The binder covers a patch of bacterial cytidine deaminase where an alanine-rich helix near the N-terminus lies beside a beta strand. The helix offers small nonpolar side chains and a few charged ones, while the strand offers backbone groups and tyrosine rings.

Target sequence: MTAINWAALNAAAKAASEQAYAPYSQFPVGVAVQAESGNIYYGCNVENASYGATVCAERNAIAAAVVAGERKLSALLVYTPQRNLTPPCGMCRQVIAEFFQPDAPITSSNHLGEQQSWNVQLLIPDAFTPMYLAASAKINKDS

Starting minibinder, 70 residues: QRTITVRLKRRELKNPVKIDDDTFTFTVVVEGKTYNVEAYRVIGPPGSKLDWVAEIEDGNTVINIRVYRQ

The two are predicted to dock like this:
Amino acid sequence: MTAINWAALNAAAKAASEQAYAPYSQFPVGVAVQAESGNIYYGCNVENASYGATVCAERNAIAAAVVAGERKLSALLVYTPQRNLTPPCGMCRQVIAEFFQPDAPITSSNHLGEQQSWNVQLLIPDAFTPMYLAASAKINKDS
Amino acid sequence: QRTITVRLKRRELKNPVKIDDDTFTFTVVVEGKTYNVEAYRVIGPPGSKLDWVAEIEDGNTVINIRVYRQ
């Protein structure tokens, strides 16, 4: 298990936020994730005039990791250049639960160096995970 | 708090030393002062050129270091 490099995660997320496309909210977000391999990936939010088509920074960073072959992620940091520390939105919490263990740390950071952390279990208790799909299929076969 | 961002290309690094696959050290000069930098490898989406990142705190100044492949 590779140690979590919070300094690298913060620097990557901050850099990614500067490339955000957020003309509607004026709320740039950068995210960095570290995989169990130790590799660090990043992404930024990409807004759309149809707000439902917006892709959050968390999903873009996770997608970058998945394209690189990662399947298990160990830490996530969200950077926003604003006073309030913002946790991931509800949709992104479900996406995070797909790739992170319940005890994996999720950190929010801002331009003032302030941070707040959660784990996945706190953000989305009893998330719908792949185990519910596999377990259901096996139960149906045995009945 | 004052923030400076230094953007470098890989070929511009002074005294680069590979510590391991994920960590490089080099020196930079910012406003006449020399810093020893430990930078960490990062991987962006396809087409991204940002390879290494670091952050240095020096008193009330934060220096963001960003090293690009090209």
């Amino acid at each position: 298990m590779t140690a979590i490099n919070w300094a690298a995660l913060n620097a990557a997320a901050k850099a990614a936020s500067e490339q955000a496309y957020a003309p509607y909210s004026q709320f740039p977000v950068g995210v960095a994730v570290q995989a169990e391999s130790g590799n660090i990936y990043y992404g930024c939010n990409v807004e759309n005039a149809s707000y439902g088509a917006t892709v959050c920074a968390e999903r873009n960073a996770i997608a970058a990791a998945v394209v690189a072959g990662e399947r298990k992620l160990s830490a996530l940091l969200v950077y926003t250049p604003q006073r309030n520390l913002t946790p991931p939105c509800g949709m992104c919490r479900q996406v995070i639960a797909e790739f992170f263990q319940p005890d994996a740390p999720i950190t929010s950071s801002n331009h003032l160096g302030e941070q707040q952390s959660w784990n996945v279990q706190l953000l989305i208790p009893d998330a719908f995970t792949p185990m519910y799909l596999a377990a259901s299929a096996k139960i149906n076969k045995d009945s | 708090q004052r923030t400076i961002t230094v953007r470098l290309k890989r070929r511009e690094l002074k005294n680069p030393v590979k510590i391991d696959d994920d960590t490089f050290t080099f020196t930079v000069v910012v406003e006449g002062k020399t810093y020893n930098v430990e930078a960490y490898r990062v991987i962006g989406p396809p087409g991204s050129k940002l390879d290494w990142v670091a952050e240095i705190e020096d008193g009330n100044t934060v220096i963001n270091i960003r090293v690009y492949r090209q």

Nothing here is measured: structures and outcomes alike are computed predictions. Each variant is made from the best design so far, called the reference, and compared with it.

Problem: What does D22K+V53R+R66A do, changing a loop and strands 5 and 6 of the binder?

Solution: It is predicted to destabilize the complex greatly. In the reference, binder Asp22 grazes target Asn39, Val53 rests on target Ala11, and Arg66 lies over target Ala15 while forming a salt bridge with Glu18. The variant cannot be placed reliably. Arginine may be too large for position 53, but no single substitution can be blamed.

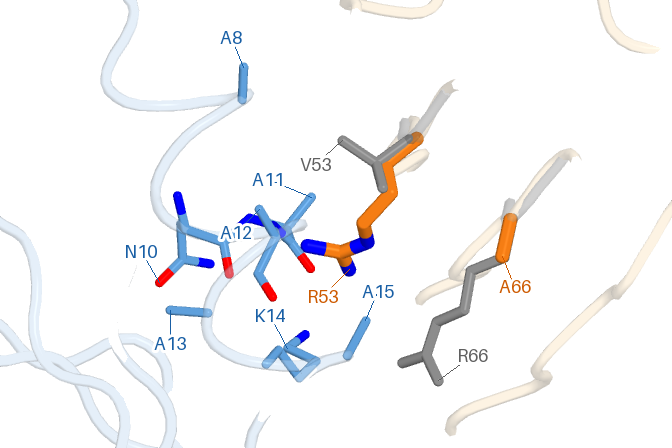
V53R+R66A is overlaid on the reference pose near target Ala11 and Ala15, with old side chains gray, new ones orange and target residues blue. Dashes in these pictures mark polar contacts in a single prediction; the text counts only contacts that most of the models share.

Problem: How does R66K, which keeps the positive charge, compare?

Solution: It ranks far lower. Arginine's contacts with target Ala15 and Glu18 give way to an uncertain binding mode. Charge alone is apparently not enough, and lysine may cover the helix less well.

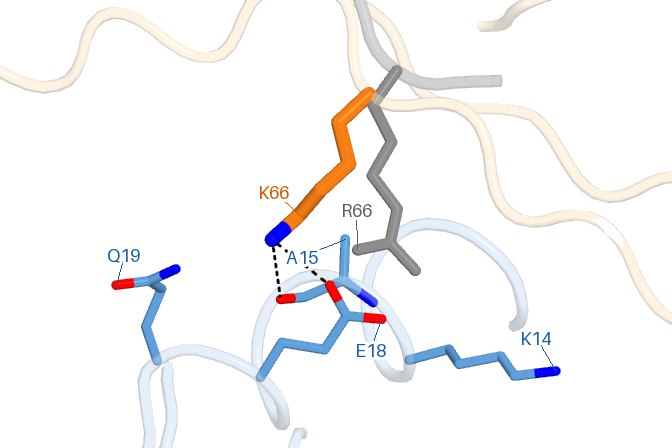
R66K is shown with target Ala15 and Glu18.

Problem: What if R66D reverses that charge?

Solution: Binding is predicted to weaken sharply, and no dependable pose emerges. Aspartate is probably too short and polar to cover target Ala15, and it brings a negative charge toward Glu18.

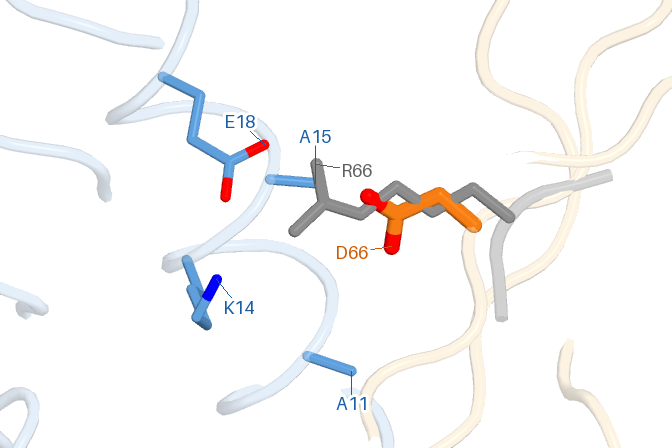
R66D appears beside target Lys14, Ala15 and Glu18.

Problem: What follows from T3E, in the binder's first strand?

Solution: The variant is predicted to bind more tightly and becomes the reference. Thr3 has no consistent partner, whereas Glu3 forms a salt bridge with target Lys14. The longer, acidic side chain seems to add an interaction without sacrificing any.

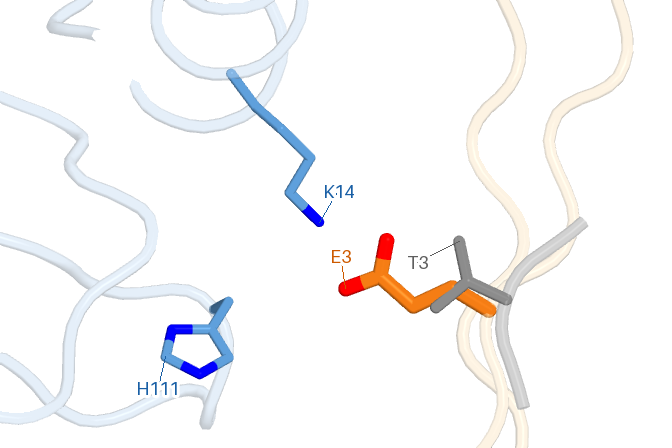
T3E is shown with target Lys14 and His111.

Problem: How does L50V fare, in the loop between binder strands 4 and 5?

Solution: It is expected to reduce affinity greatly. Leu50 both packs against target Tyr42 and hydrogen-bonds to it through the backbone. Valine keeps the bond but loses the packing, and binder Val53 loses contact with target Ala8. Leucine's extra reach appears to matter.

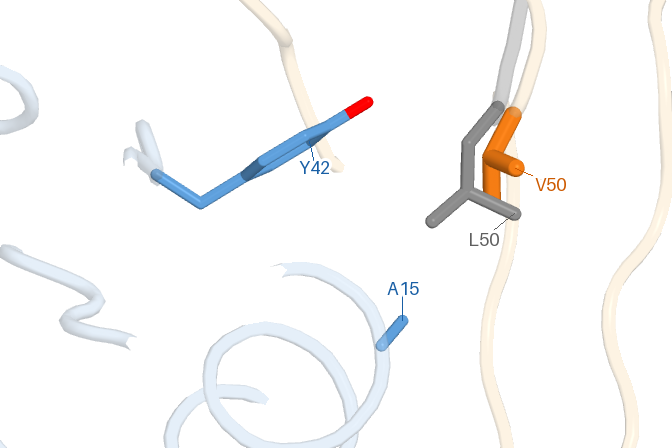
L50V is drawn near target Ala15 and Tyr42.

Problem: What happens with P45T+E55A+V62Y, spread over that loop and strands 5 and 6?

Solution: This variant ranks far lower. Pro45 sits against target Tyr42, which threonine only brushes. Ala55 gives up glutamate's hydrogen bond to target Asn10 and salt bridge with Lys14. Tyr62 bonds to target Asn10, where valine merely skimmed Lys14. Elsewhere, binder Ser48 gains packing against target Tyr42, but Ile43 leaves target Asn39 and Asn64 loses its bond to target Lys14. The effects of the three substitutions cannot be separated.

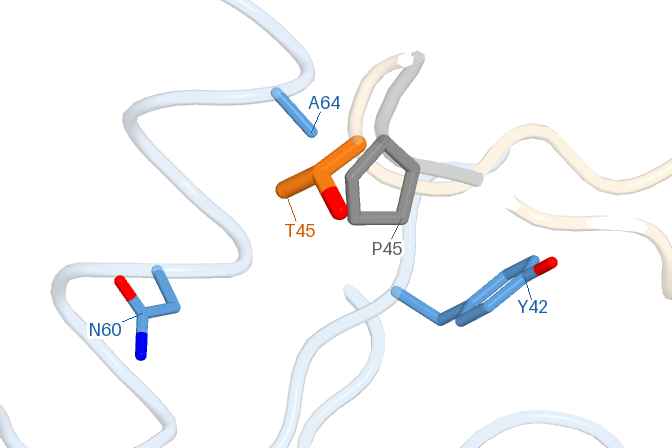
P45T is shown with target Tyr42, Asn60 and Ala64.

Problem: What does the loop substitution D22K do alone?

Solution: It is predicted to strengthen binding and joins T3E in the reference. Where aspartate hardly reaches target Asn39, lysine lies along Gly38 and Asn39 and hydrogen-bonds to the Ser37 backbone. Binder Tyr40 gains bonds to target Gln34 and the Gly38 backbone, plus packing against Ile40, although binder Arg41 loses its bond to target Asn39. A long side chain tipped with a hydrogen-bond donor seems to suit this turn of the target.

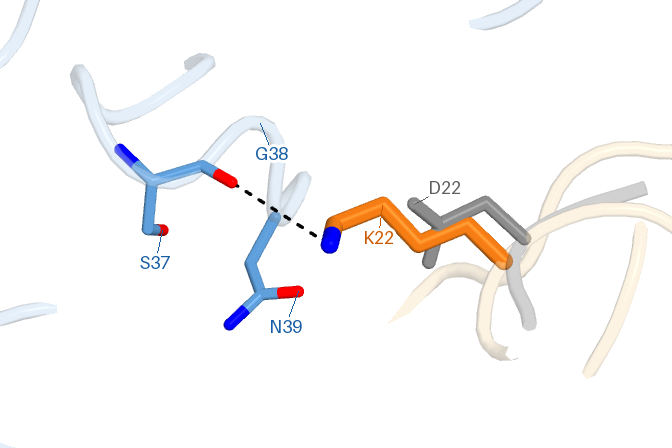
D22K appears beside target Ser37, Gly38 and Asn39.

Problem: How does the complex respond to I43V+G44V+V53I, in the loop after strand 4 and in strand 5?

Solution: Strong destabilization is predicted, with no trustworthy pose. In the reference, binder Ile43 pairs its backbone with target Ile40 and Tyr42 and packs against Asn39 and Tyr41. Binder Gly44 lightly touches target Tyr42 and Ala64, and Val53 fits against target Ala8 and Ala11. Added bulk may disturb this close fit, though the responsible substitution is not isolated.

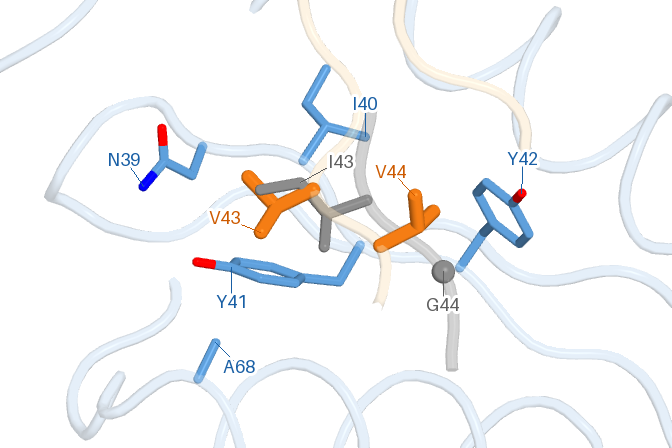
I43V+G44V is shown along target Ile40, Tyr41 and Tyr42.

Problem: What comes of L50A, which leaves a methyl side chain?

Solution: The variant is predicted to bind more weakly. Leucine's packing and backbone bond to target Tyr42 dwindle to a slight touch. Binder Ile43 also loses its backbone bond to that tyrosine, Pro45 its packing there, and Val42 its contact with target Ala12, while Arg41 regains its bond to target Asn39. This suggests that Leu50 helps seat the whole loop.

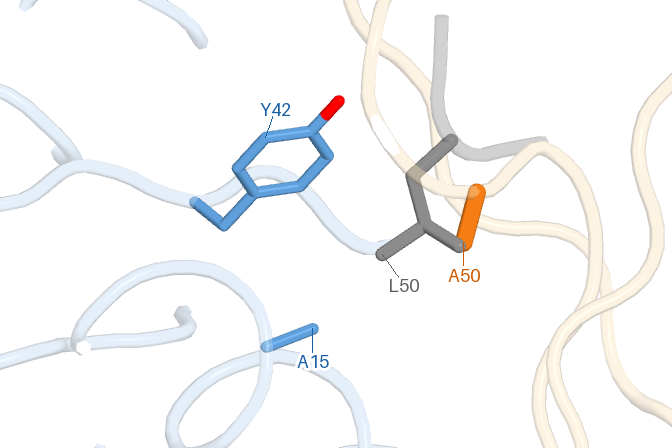
L50A is drawn with target Ala15 and Tyr42.

Problem: What is the effect of V42W, at the start of the same loop?

Solution: A large drop in affinity is expected. Binder Val42 nestles among target Ala12, Ile40 and Tyr42, whereas the tryptophan variant has no well-defined placement. The space between helix and strand is probably too small for an indole ring.

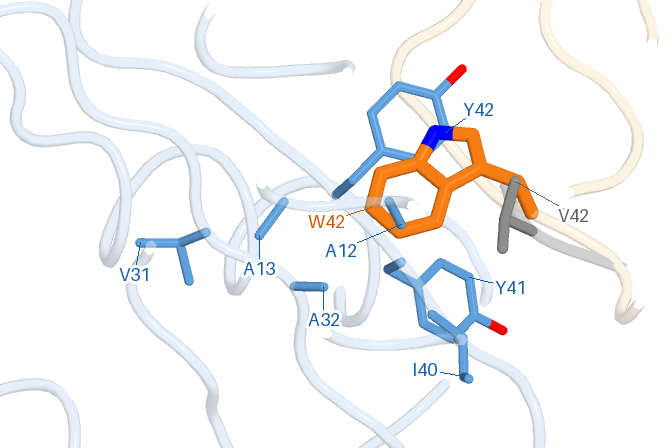
V42W is overlaid on the reference pose among target Ala12, Ile40 and Tyr42.

Problem: Where does K22R+E55V+R66Y rank, with changes in a loop and strands 5 and 6?

Solution: It ranks higher, and all three substitutions enter the reference. Arg22 keeps lysine's contacts with target Ser37, Gly38 and Asn39. Val55 trades polar bonds to target Asn10 and Lys14 for packing against Ala7. Tyr66 gives up the salt bridge to target Glu18, but covers Ala11 as well as Ala15 and bonds to the Ala11 backbone. Binder Asn64 loses its bond to target Lys14. Nonpolar contact plausibly suits this alanine-rich face, though the credit belongs to the set.

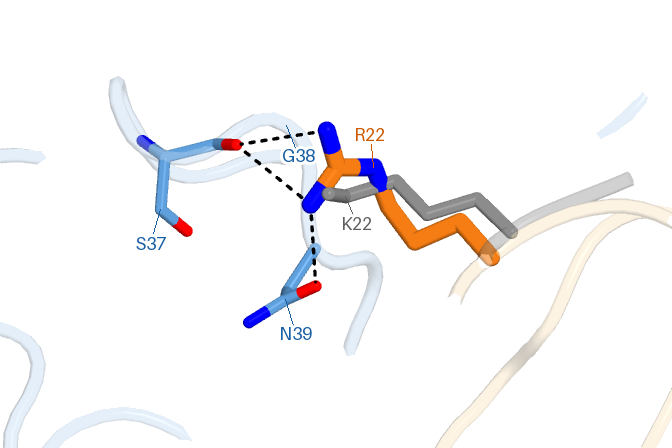
K22R is shown with target Ser37, Gly38 and Asn39.

Problem: What does R7K do in strand 1?

Solution: Predicted binding is essentially unchanged, and the reference keeps Arg7. Its salt bridge with target Glu18 becomes a glancing contact with lysine, which suggests that this pair contributes little here.

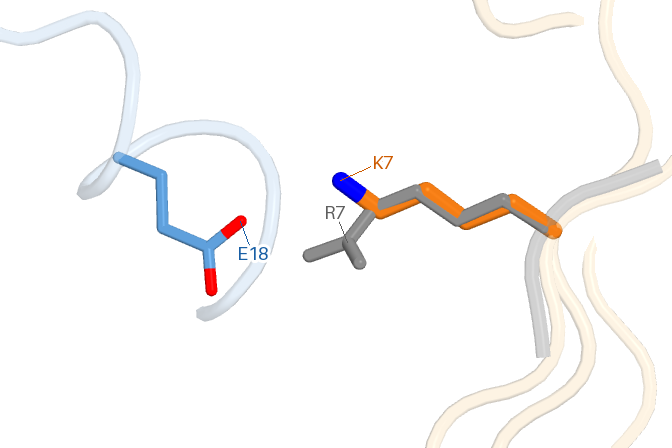
R7K appears opposite target Glu18.

Problem: How does V55Q, on strand 5, affect the design?

Solution: It is predicted to weaken binding markedly. Valine packs against target Ala7, while glutamine only skims Ala7, Asn10 and Ala11. Binder Glu3 loses its salt bridge to target Lys14, and Tyr66 its bond to the target Ala11 backbone. A compact nonpolar residue may help the binder's sheet settle onto the helix.

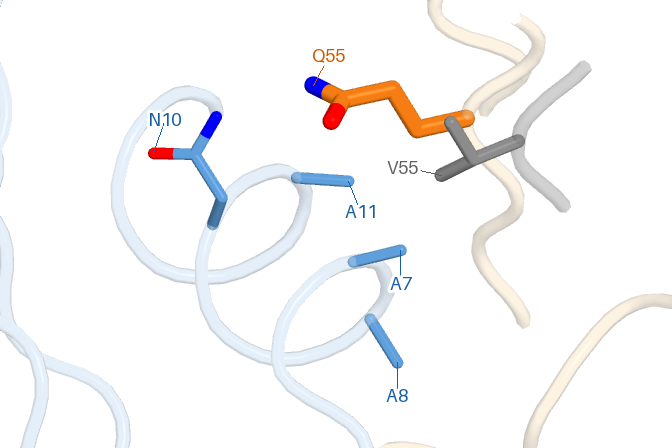
V55Q is drawn near target Ala7, Asn10 and Ala11.

Problem: What if L50Y puts an aromatic ring in the loop?

Solution: The variant ranks far lower. Tyr50 packs against target Ala15 as well as Tyr42, but lacks leucine's backbone bond. Binder Ile43 gains contact with target Asn39 yet loses its backbone bond to Tyr42, Ser48 stops packing against that ring, and Val42 leaves target Ala12. Since smaller residues also rank lower, the loop seems to depend on leucine's particular shape.

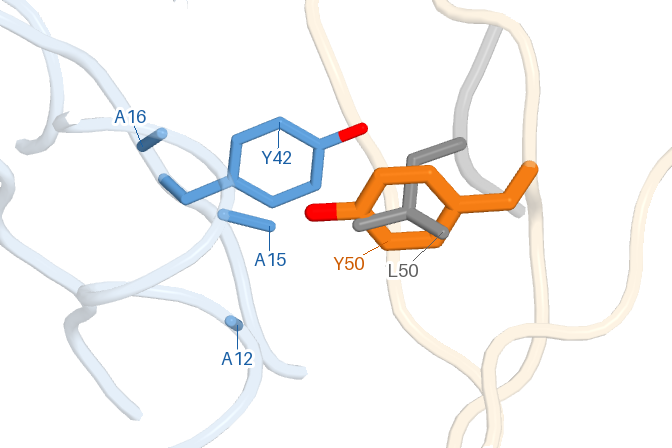
L50Y is shown with target Ala12, Ala15 and Tyr42.

Problem: What results from Y40M+V42D+L50R, in strand 4 and the following loop?

Solution: It is predicted to destabilize the complex severely, leaving no credible pose. In the reference, binder Tyr40 contacts target Asn5, Ala8, Gly38 and Ile40, while Val42 and Leu50 both press against target Tyr42. Burying charges in this largely nonpolar region is a likely cost, though each substitution's share is unknown.

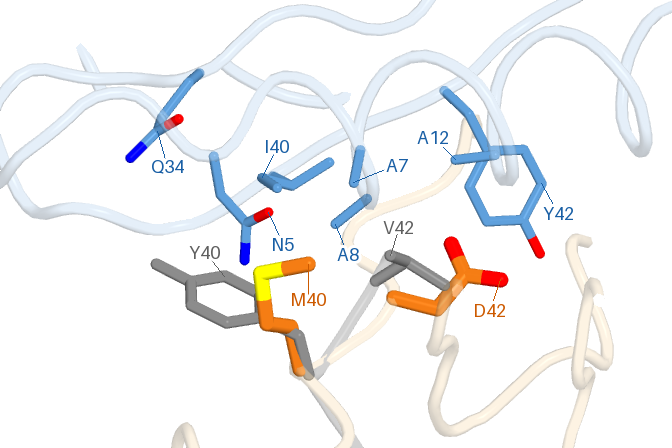
Y40M+V42D is overlaid on the reference pose near target Ala8, Ala12, Ile40 and Tyr42.

Problem: How does the loop substitution G44D fare?

Solution: Much weaker binding is predicted. Gly44 makes only slight contact with target Tyr42 and Ala64, yet with aspartate the binder's position becomes uncertain. Those contacts alone do not explain the result.

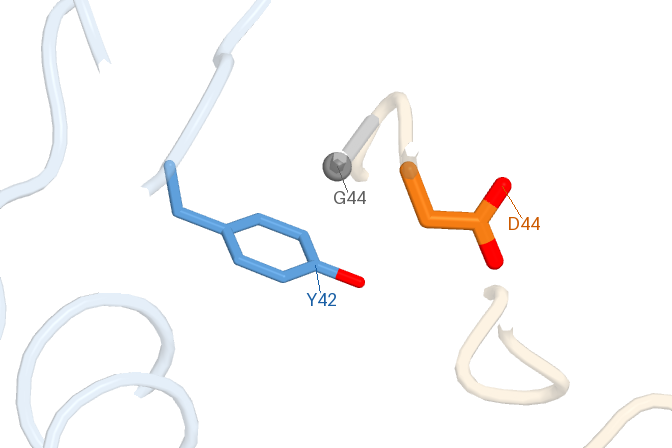
G44D appears beside target Tyr42.

Problem: What about a nonpolar side chain there, G44L?

Solution: This too is expected to reduce affinity greatly. Glycine's light touch on the target gives way to an unresolved arrangement, so charge is unlikely to be the whole explanation.

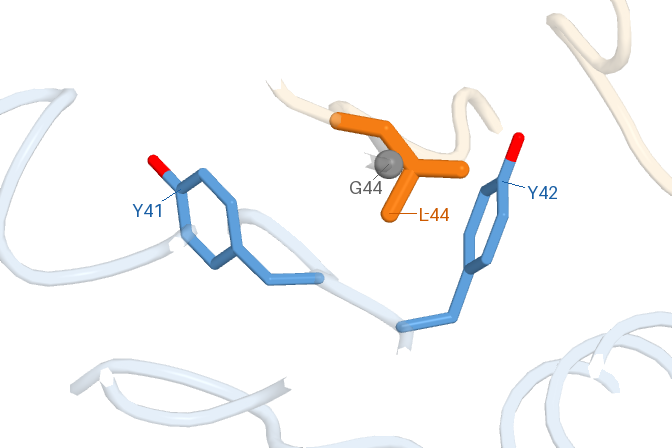
G44L is overlaid on the reference pose by target Tyr41 and Tyr42.

Problem: And G44I, which branches next to the backbone?

Solution: It ranks far lower, again without a reliable placement. Glycine may permit a backbone shape, or a close approach to target Tyr42, that lets neighbouring binder Ile43 pair with the target strand.

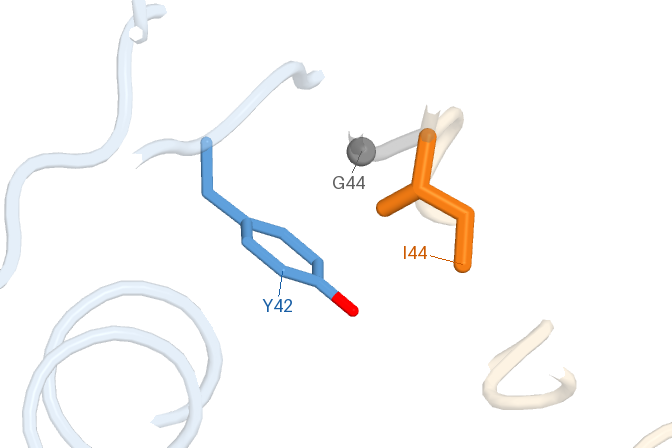
G44I is drawn with target Tyr42.

Problem: What does Y66L change on strand 6?

Solution: It ranks about level with the reference, which keeps Tyr66. Leucine retains packing against target Ala15 but loses both the packing and the hydrogen bond at Ala11. In this background, covering Ala15 appears to be enough.

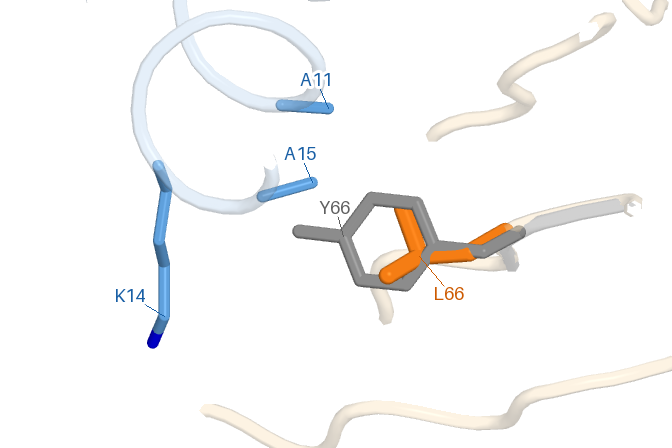
Y66L is shown with target Ala11, Lys14 and Ala15.

The best design overall carries T3E+D22R+E55V+R66Y. It ranks far higher than the starting design, and its interface is predicted with confidence.

Final sequence: QREITVRLKRRELKNPVKIDDRTFTFTVVVEGKTYNVEAYRVIGPPGSKLDWVAVIEDGNTVINIYVYRQ

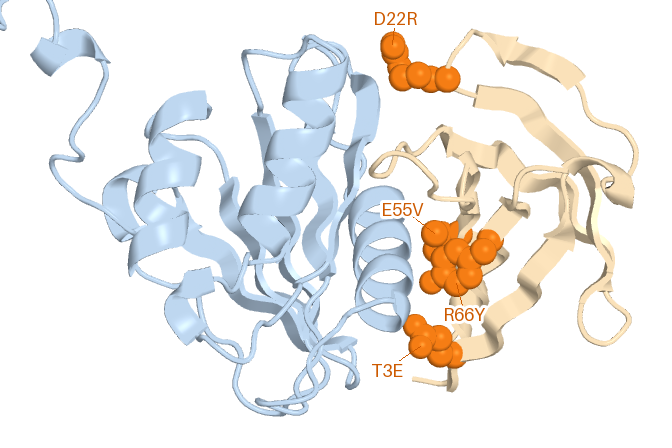
The whole final complex is shown with the target pale blue, the binder pale orange and the side chains that differ from the start as orange spheres.

Against this target, the predictions favor a binder loop fitted closely around target Tyr42. That means a small nonpolar Val42, backbone pairing through Ile43, glycine at position 44 and leucine at position 50, with binder Tyr40, Pro45 and Ser48 adding packing nearby. Over the alanines of the target helix, they favor compact nonpolar residues such as binder Val53 and Val55, with tyrosine or leucine at position 66. At the edges, they favor glutamate at binder position 3 facing target Lys14, and lysine or arginine at position 22 reaching the target Ser37 backbone, while salt bridges to target Glu18 seem less important in the final design. The changes to avoid in the binder, by these predictions, are replacing Gly44, resizing Leu50, and placing a bulky ring at 42, glutamine at 55, or lysine or aspartate at 66.